The binder covered a patch made mostly of loops on a jacalin-type lectin domain-containing protein from the fern Ceratopteris richardii.

Target sequence: MAPVLAPLQIIGGNGGGRSEVRGWEKGQRIRKIQVFVGGWQIKAIRLWLTGDGDFQEFGSPQGCPSREFTFDDNERVTSMSLWGNGAGTRAGAIKFRTSADREFDYGMTDWGRKREYRIDVGSGIMVGAVYDSGLDIDAQGYWFLSSSVVNTHFSSLRYGHFRGNPVIETLDSYRQTNRSSAPISWTFSGEKEVTMSKKWTSSKEHFFKANAIIKAGVPFFNVKASLEWHTRETSSDERVSEERRKLSWSNGGQLSPGQSISLEAITRKGTLHLPYTGIVTIHLANGAKFTYQETGTFTGIRYSSVEIRNTK

The starting design was a helical minibinder of 64 residues: MDLEKLEKILSKYMKGIDEEPMLKPFKNFAEKGEYEKLISVAAEIAPHGKREEIKKELREFLGQ

Here is the predicted structure of the unmutated complex.
């Protein structure tokens, strides 16, 4: 069975407490890293994951110089090297280059580097890290996806509850008075284009884009005096879709002398909001795959047929 | 100054410290008489739980 991750290599000493950052299990990658150093070792590291505003911190950064690197969305690591501190007790340095021809190279300032450990960066998508740390970074290692992403999809959707009422929207109005001594004919007709839509919006930003919905129930509803909905099984669908609909009306009659008529053409607009939970599947070029859970809100917009009503 | 003995003391606690360029800063501290700095740095990078032991041994060797 093909591996999801490139082999992990942890470089440094044997001390400290073990921490893991497993971003791929939450649809995240490491989008930013900040490395804090002393003269003799790495003192701290901060990592920012996709969609997280705050960093995760390891070690003790206070009073230490630092450097940071933020990856662009399509930027991949093309090489990485790690060093211990030379004494076999701590992490010493980190260097990497990217597909945008950028380099990050930072480490202890008062010692020379000894053995360079070249890291298998797989696809170059850095999705996690392992640290042994306390007051310092004793050891460091980084997880990369083993190969490139070739397919993503979204499935296994489950929905929560929603209740609401449609909103009446006036499309046009018509008014006429027969001031003559004979019957007259009147006509009230028109059309208006509206957009119906459906959209699954994730509650959190994820690094991986899963636009295809496969073999899953899609909410379907009609707009009447209230919203009634159910799911319809489909073989495939898209996260965002729009459909234009032409609403039309035509009504007519006669006005006797002295009569007035006052009309509105209305539609009922229904907006369905449903919380959902689903599964995103990521397929890699080597045949490996992994999944993570996504939650969010489904929003559907639909319109009723036109109704003509008297406004008196 | 017996730099060979200094190297042996440091090597008890830290693998690879006896190789250039990792040993040179300690030799420079010793040659300049910066003994408290030498001890402080050695203790900072020592394995957890060996900090007081290496400080004691270095103080005895350096006459501190």
């Amino acid at each position: 069975m093909a591996p999801v991750l490139a082999p992990l290599q942890i470089i440094g000493g044997n001390g400290g407490g073990r921490s893991e950052v497993r971003g791929w299990e939450k649809g995240q990658r490491i989008r930013k890293i900040q490395v804090f150093v002393g003269g003799w070792q790495i003192k701290a590291i901060r990592l920012w994951l996709t969609g997280d505003g705050d960093f995760q911190e390891f070690g003790s950064p206070q009073g230490c110089p630092s450097r940071e690197f933020t990856f662009d969305d399509n930027e991949r690591v093309t090489s990485m090297s790690l060093w211990g501190n030379g004494a076999g007790t701590r992490a010493g340095a980190i260097k990497f280059r990217t597909s945008a021809d950028r380099e990050f190279d930072y480490g202890m300032t008062d010692w020379g580097r000894k053995r360079e450990y070249r890291i298998d960066v797989g696809s170059g998508i850095m999705v996690g890290a392992v640290y042994d740390s306390g007051l310092d970074i004793d050891a460091q290692g980084y997880w990369f996806l083993s190969s490139s992403v070739v397919n993503t999809h979204f499935s296994s959707l489950r929905y929560g509850h929603f209740r609401g009422n449609p909103v009446i929207e006036t499309l046009d109005s018509y008014r006429q008075t027969n001031r003559s001594s004979a019957p007259i004919s009147w006509t009230f007709s028109g059309e208006k284009e509206v957009t119906m839509s459906k959209k699954w919006t994730s509650s959190k930003e994820h690094f991986f884009k899963a636009n295809a919905i496969i073999k899953a129930g899609v909410p379907f509803f009609n707009v009447k005096a209230s919203l009634e909905w159910h799911t319809r099984e489909t073989s495939s669908d898209e996260r965002v879709s729009e459909e234009r609909r032409k609403l039309s009306w035509s009504n007519g009659g006669q006005l006797s002398p002295g009569q007035s008529i006052s009309l509105e053409a209305i539609t009922r607009k229904g907006t369905l909001h449903l919380p959902y939970t689903g599964i995103v599947t990521i397929h890699l070029a080597n045949g490996a795959k992994f999944t993570y859970q996504e939650t969010g809100t489904f929003t559907g917009i639909r319109y009723s047929s036109v109704e003509i009503r008297n406004t008196k | 100054m017996d730099l060979e003995k200094l190297e042996k003391i440091l090597s008890k606690y830290m693998k690879g410290i006896d190789e250039e360029p990792m040993l040179k800063p300690f030799k420079n501290f010793a040659e300049k008489g910066e003994y408290e700095k030498l001890i402080s740095v050695a203790a900072e990078i020592a394995p957890h739980g060996k900090r007081e032991e290496i400080k004691k041994e270095l103080r005895e060797f350096l006459g501190q």

The target's patch offered the tryptophans W40 and W111, a glycine-rich loop from N85 to R90, and charged side chains including K43, K114, D136 and D138. Every complex here was modeled, and every binding outcome is a prediction rather than a measurement. Each candidate was made from, and compared with, the best design so far, called the reference. All mutations were in the binder.

## Candidate 1: F29R

F29, in the binder's second helix, only grazed the target's W40. With arginine there, the candidate was inferior by the score and was dropped. It had no reliable pose, so its contacts could not be read. A charged side chain may have been a poor substitute for a ring at the edge of a hydrophobic patch.

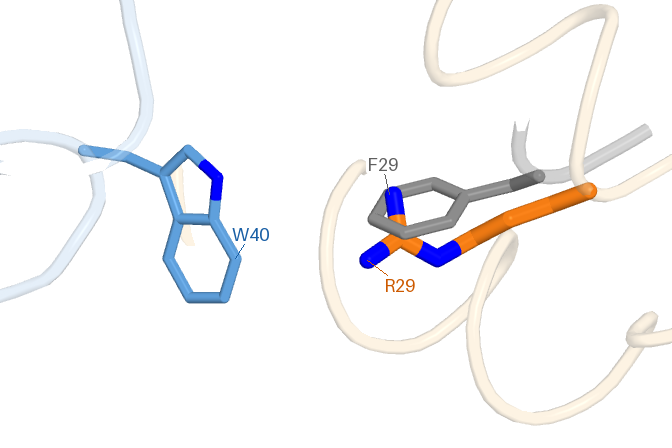
F29R beside the target's W40, with the old side chain in gray, the new one in orange and target residues in blue. Throughout, dashed lines are the polar contacts of just the one model drawn; only those that persist from model to model count as bonds in the text.

## Candidate 2: E19L/P21A

The binder's loop residue E19 lay against the target's K114 and formed a salt bridge with it, while P21, in helix 2, brushed G112. The pair of mutations left the score essentially level, and the reference stayed. L19 gave up the salt bridge and just reached G86, but A21 and the binder's D18 now rested on K114, and I17 on R115. The new packing may have offset the lost charge pair.

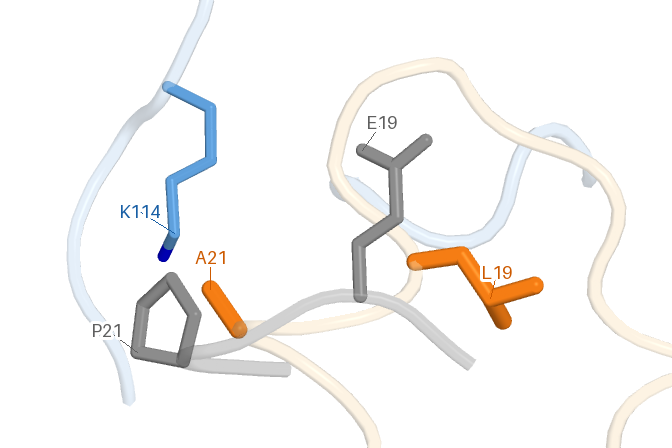
E19L/P21A near the target's K114, with the old binder laid onto the new pose.

## Candidate 3: F26H

F26, in helix 2, sat against the target's W111. Histidine in its place was expected to hurt binding badly and was rejected. No dependable pose emerged. The smaller, more polar ring probably served less well beside the tryptophan, or in holding the binder's own helices together.

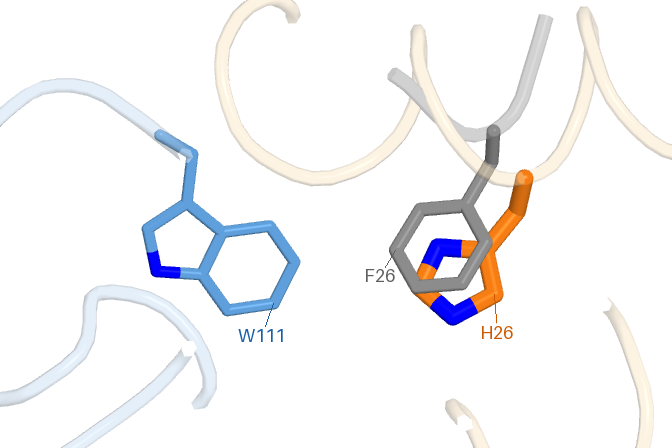
F26H and the target's W111.

## Candidate 4: I45K

I45, at the end of helix 3, contacted both target tryptophans and made a backbone hydrogen bond to T89. The lysine candidate was far inferior by the score and was discarded. Its placement on the target was uncertain, but putting a charge between W40 and W111 would likely be costly, since lysine's tip prefers water.

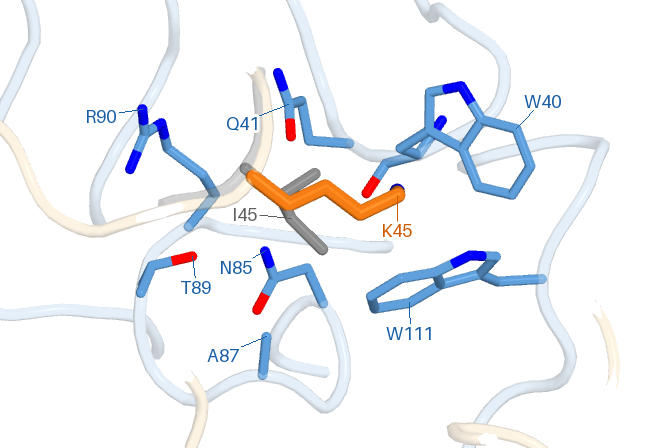
I45K, laid onto the earlier design's pose, among target residues including W40, T89 and W111.

## Candidate 5: P21D

P21 had only a glancing contact with the target's G112. Aspartate here was expected to help, and this candidate became the reference. D21 lightly touched W111 and K114, and the binder's M22 gained packing on A87, while F26 lost its hold on W111. An acid plausibly suited the nearby lysine, and aspartate is also favorable near the start of a helix.

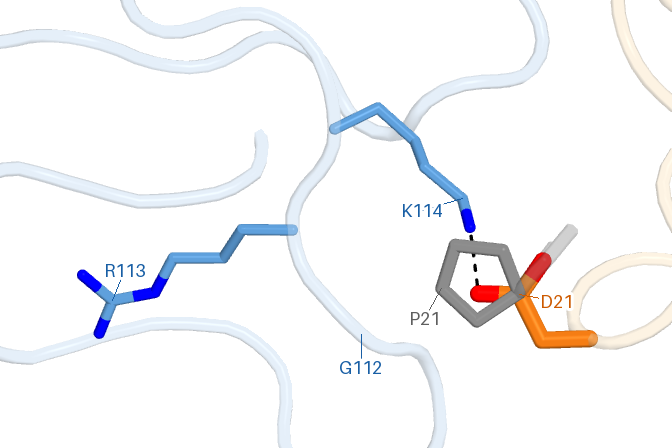
P21D with the target's G112, R113 and K114.

## Candidate 6: S40E/I45L

Both positions lay in helix 3. The binder's S40 had no lasting contact with the target, whereas I45 leaned on W40 and W111 and bonded to T89 through its backbone. The double mutant proved superior by the score and took over as the reference.

L45 kept those contacts, E40 stayed clear of the target, and D21 gained a hydrogen bond to the backbone of G112. Leucine's different branching may have fitted the tryptophans better, or glutamate may have steadied the helix. The two effects could not be separated.

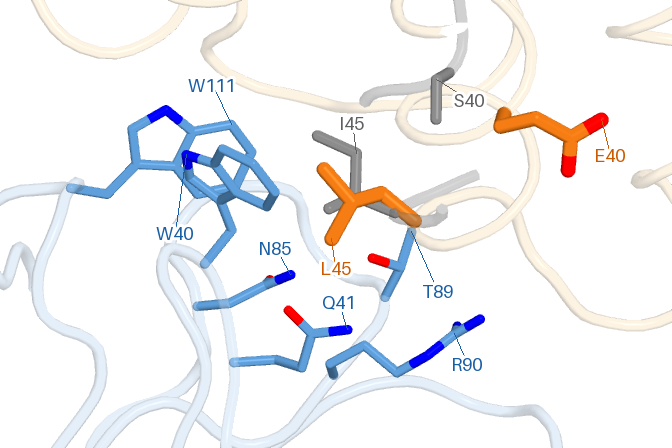
S40E/I45L, with target residues including W40, T89 and W111.

## Candidate 7: M14R/P47D

These binder loop residues both rested on the target's glycine-rich loop, M14 on A87 and P47 on T89. Replacing them was predicted to hurt greatly, and neither mutation was kept. The model gave no trustworthy pose. Both changes put charges where nonpolar side chains had packed, and losing proline may also have loosened the binder's loop, so either could have been responsible.

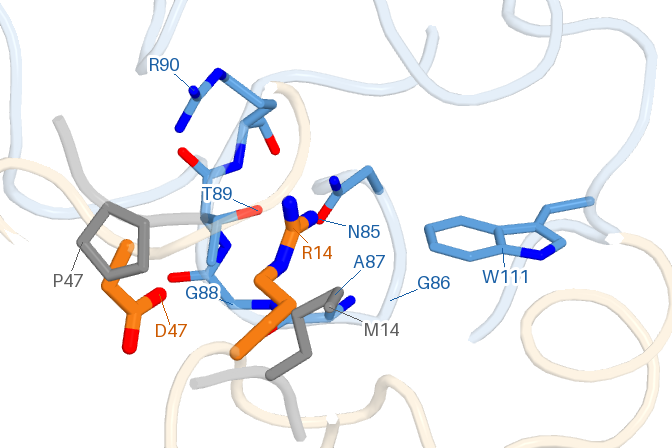
M14R/P47D, laid onto the earlier design's pose, beside the target's N85 to R90 loop and W111.

## Candidate 8: Y13S/P25Y

Y13, in helix 1, skimmed the target's T89, and P25, in helix 2, pressed on W40. By the score, this candidate was much inferior, so the reference held. S13 still skimmed T89, but Y25 lay on W111 instead of W40. Some contacts appeared, including H48 on the target's L135, while the E19 salt bridge to K114, the D21 bond to G112 and K15's packing on A87 disappeared. The bulky tyrosine may have displaced helix 2, though Y13S could also have contributed.

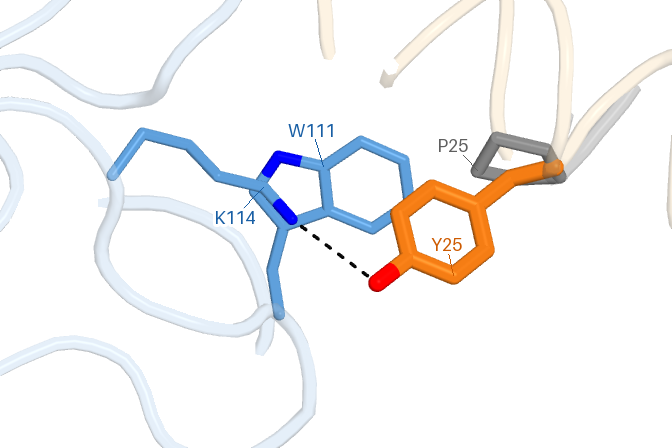
P25Y near the target's W111 and K114, with the old binder laid onto the new pose.

## Candidate 9: E19D/G49D

E19 was packed and charge-paired with the target's K114, while G49, in the loop after helix 3, had no regular partner on the target. Together the aspartates were expected to help, and both were carried into a new reference. The shorter D19 only brushed K114, and D49 made no consistent contact. These contacts did not explain the gain, although they suggested that a salt bridge from position 19 was dispensable.

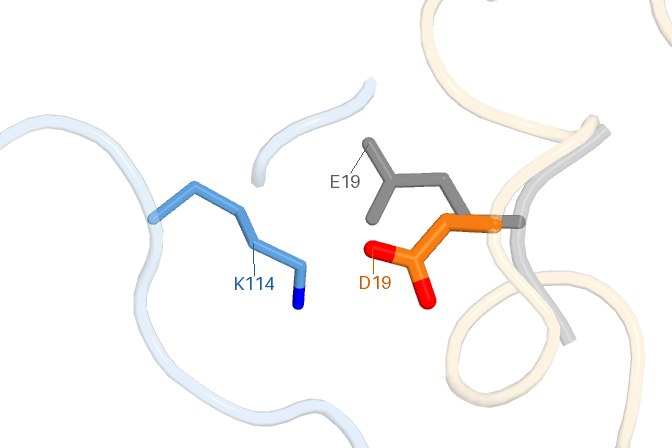
E19D and the target's K114.

## Candidate 10: G16A

G16, in the loop after helix 1, made faint contact with the target's G86. Adding a methyl group left the candidate far inferior by the score, and it was set aside. A16 touched G86 just as faintly, but P25 came off W40 and E44 lost its salt bridge to K43. Glycine can adopt backbone angles that other residues resist, so alanine may have reshaped the loop and disturbed the wider fit.

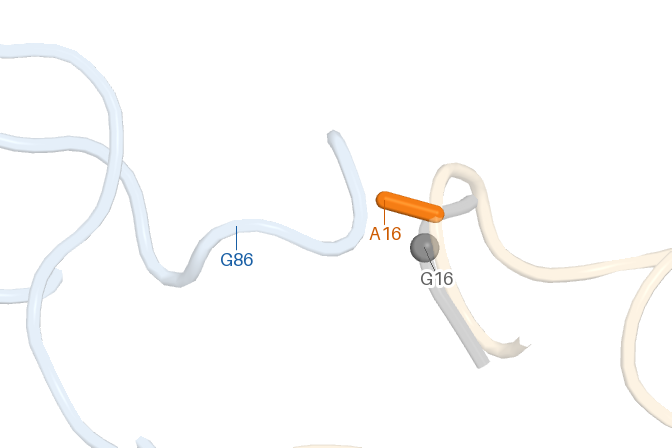
G16A next to the target's G86.

## Candidate 11: G16D/R51M

Alongside G16, with its light touch on G86, this candidate changed R51 in helix 4, which sat close to the target's likewise positive R90. The combination was expected to hurt considerably and went no further. D16 still grazed G86, and M51 had no stable contact. D19 gained packing on K114, while K15 lost its packing on A87. Any relief from charge repulsion was probably outweighed by losing the glycine, given what G16A had done alone.

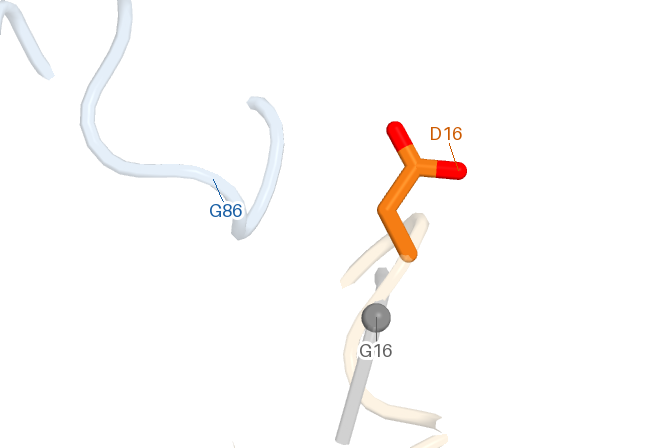
G16D next to the target's G86.

## Candidate 12: G16A/L45M

Here G16, beside the target's G86, was changed together with L45, which lay on both tryptophans and bonded to T89. The result was greatly inferior by the score and was not kept. M45 preserved leucine's contacts and also reached A87, but A16 drifted from G86, and D21 lost its links to G112 and K114. Because G16A had been so damaging alone, this said little about methionine itself.

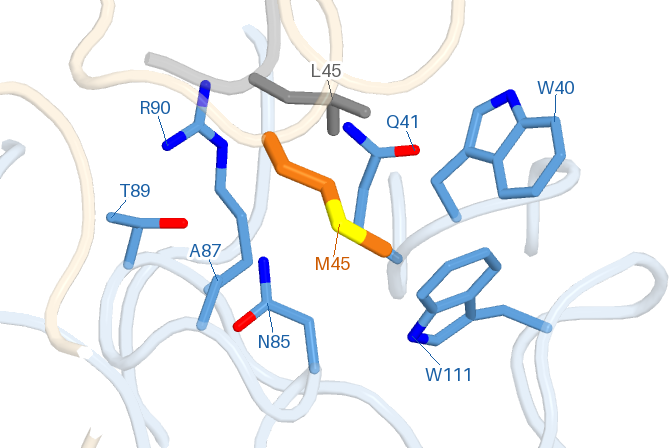
L45M among target residues including W40, A87, T89 and W111.

## Candidate 13: M14L/L45I

M14 rested on the target's A87, and L45, against W40 and W111, was returned to its original isoleucine. These conservative swaps were expected to hurt, leaving the reference in place. Both new residues kept the same partners. D19 gained a salt bridge to K114, and E44's hydrogen bond to Q41 moved from its side chain to its backbone. A preference for leucine at 45 would agree with candidate 6, but M14L might equally have caused the decline.

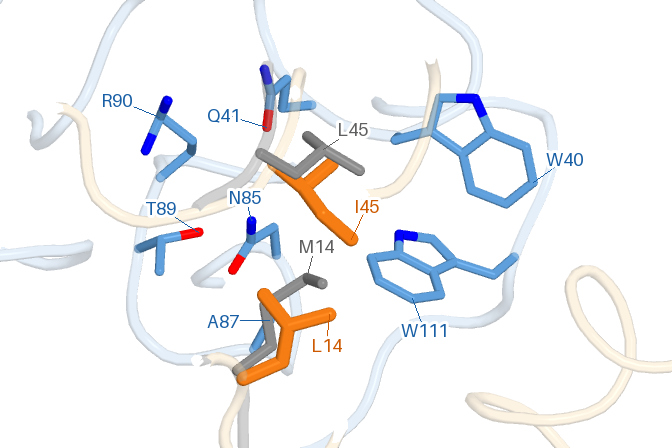
M14L/L45I, with target residues including W40, A87 and W111.

## Candidate 14: M22W

M22, in helix 2, nestled against the target's G86, A87, W111 and K114, with a backbone hydrogen bond to W111. Tryptophan made the candidate far inferior by the score, so methionine stayed. W22 managed only slight contact with G86 and W111. R51 found a salt bridge to D136, but D21 lost its bond to G112 and H48 left the target's G15. The rigid indole was probably too large for a space that flexible methionine could enter.

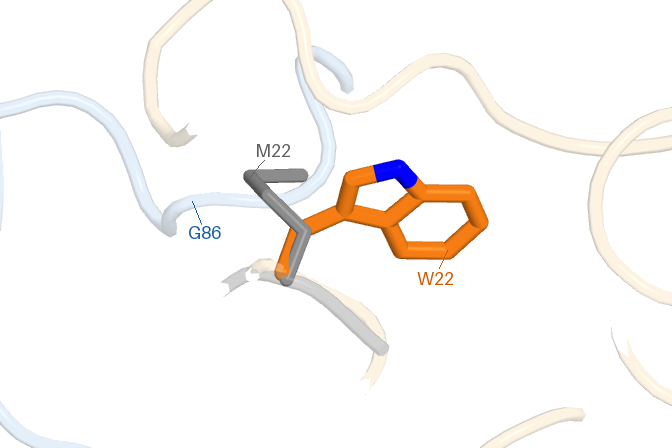
M22W near the target's G86, with the old binder laid onto the new pose.

## Candidate 15: E44R

E44, in helix 3, formed a salt bridge with the target's K43, a hydrogen bond with Q41 and a backbone bond with R90, but also lay near the negative D136. Reversing its charge was expected to hurt, and glutamate was retained. R44 paired with D136, packed on L135 and kept the backbone bond, yet it lost Q41 and faced the positive K43. Pairing with K43 and Q41 seemed the more valuable arrangement.

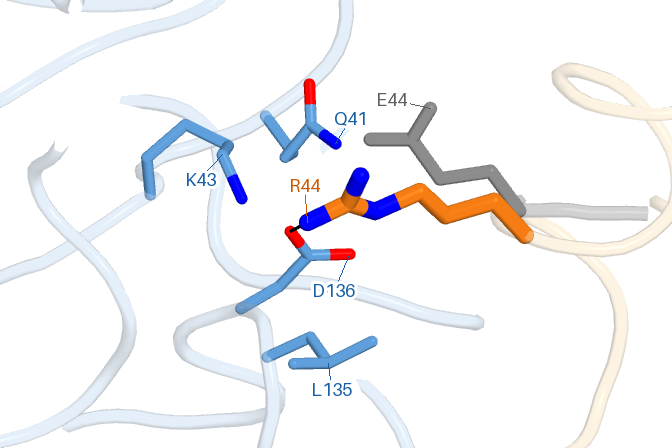
E44R with the target's Q41, K43, L135 and D136.

## Candidate 16: L45F

L45 spanned the target's W40 and W111 while its backbone bonded to T89. Phenylalanine there was inferior by the score, by a wide margin, and was rejected. F45 kept the same partners, but the binder shifted, D21 lost G112 and K114, and K15 no longer packed on A87. The ring apparently needed more room than the site offered.

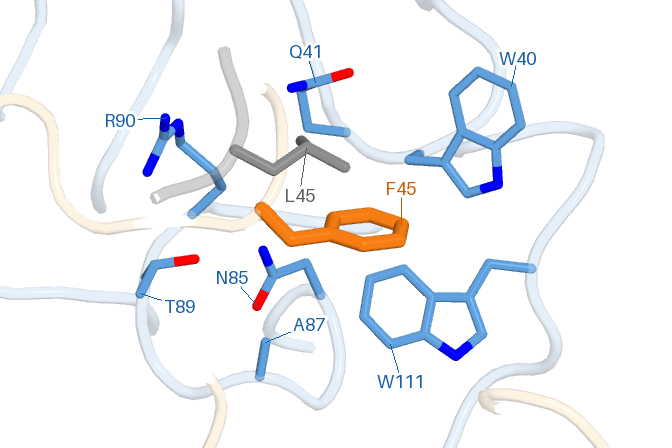
L45F among target residues including W40, T89 and W111.

## What the target wanted

The best design was candidate 9, which carried E19D/P21D/S40E/I45L/G49D. It was far superior to the start by the score, and its interface was predicted with confidence.

Final sequence: MDLEKLEKILSKYMKGIDDEDMLKPFKNFAEKGEYEKLIEVAAELAPHDKREEIKKELREFLGQ

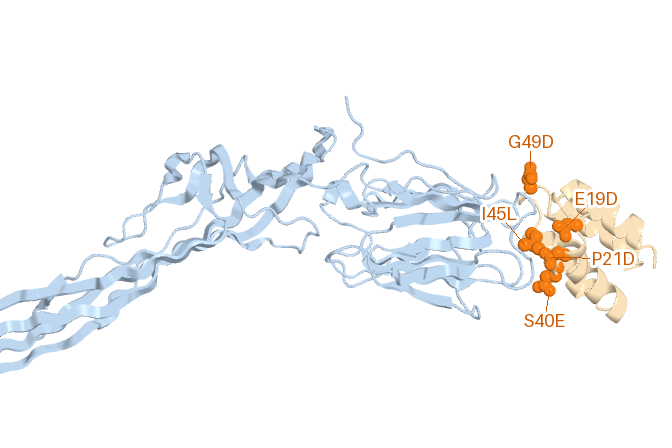
The final complex, with the target in pale blue, the binder in pale orange and side chains that differ from the start as orange spheres.

The predictions favored nonpolar side chains of moderate size against the target's W40 and W111: flexible methionine at binder position 22 and an aliphatic residue at 45, with leucine the best supported. P25, F29 and V41 completed this cover. Around it, they favored acids at 21, facing K114 and G112, and at 44, facing K43 and Q41. The binder's M14, K15, A46 and P47 held the target's A87 to R90 stretch, partly through backbone hydrogen bonds, and H48, never varied, bonded to D138.

The predictions also favored keeping glycine at 16 and phenylalanine at 26 and 29, despite their modest direct contact. The changes to avoid were large rings at 22 or 45, positive charge at 29, 44 or 45, and, on evidence from a paired mutation only, charges at 14 and 47.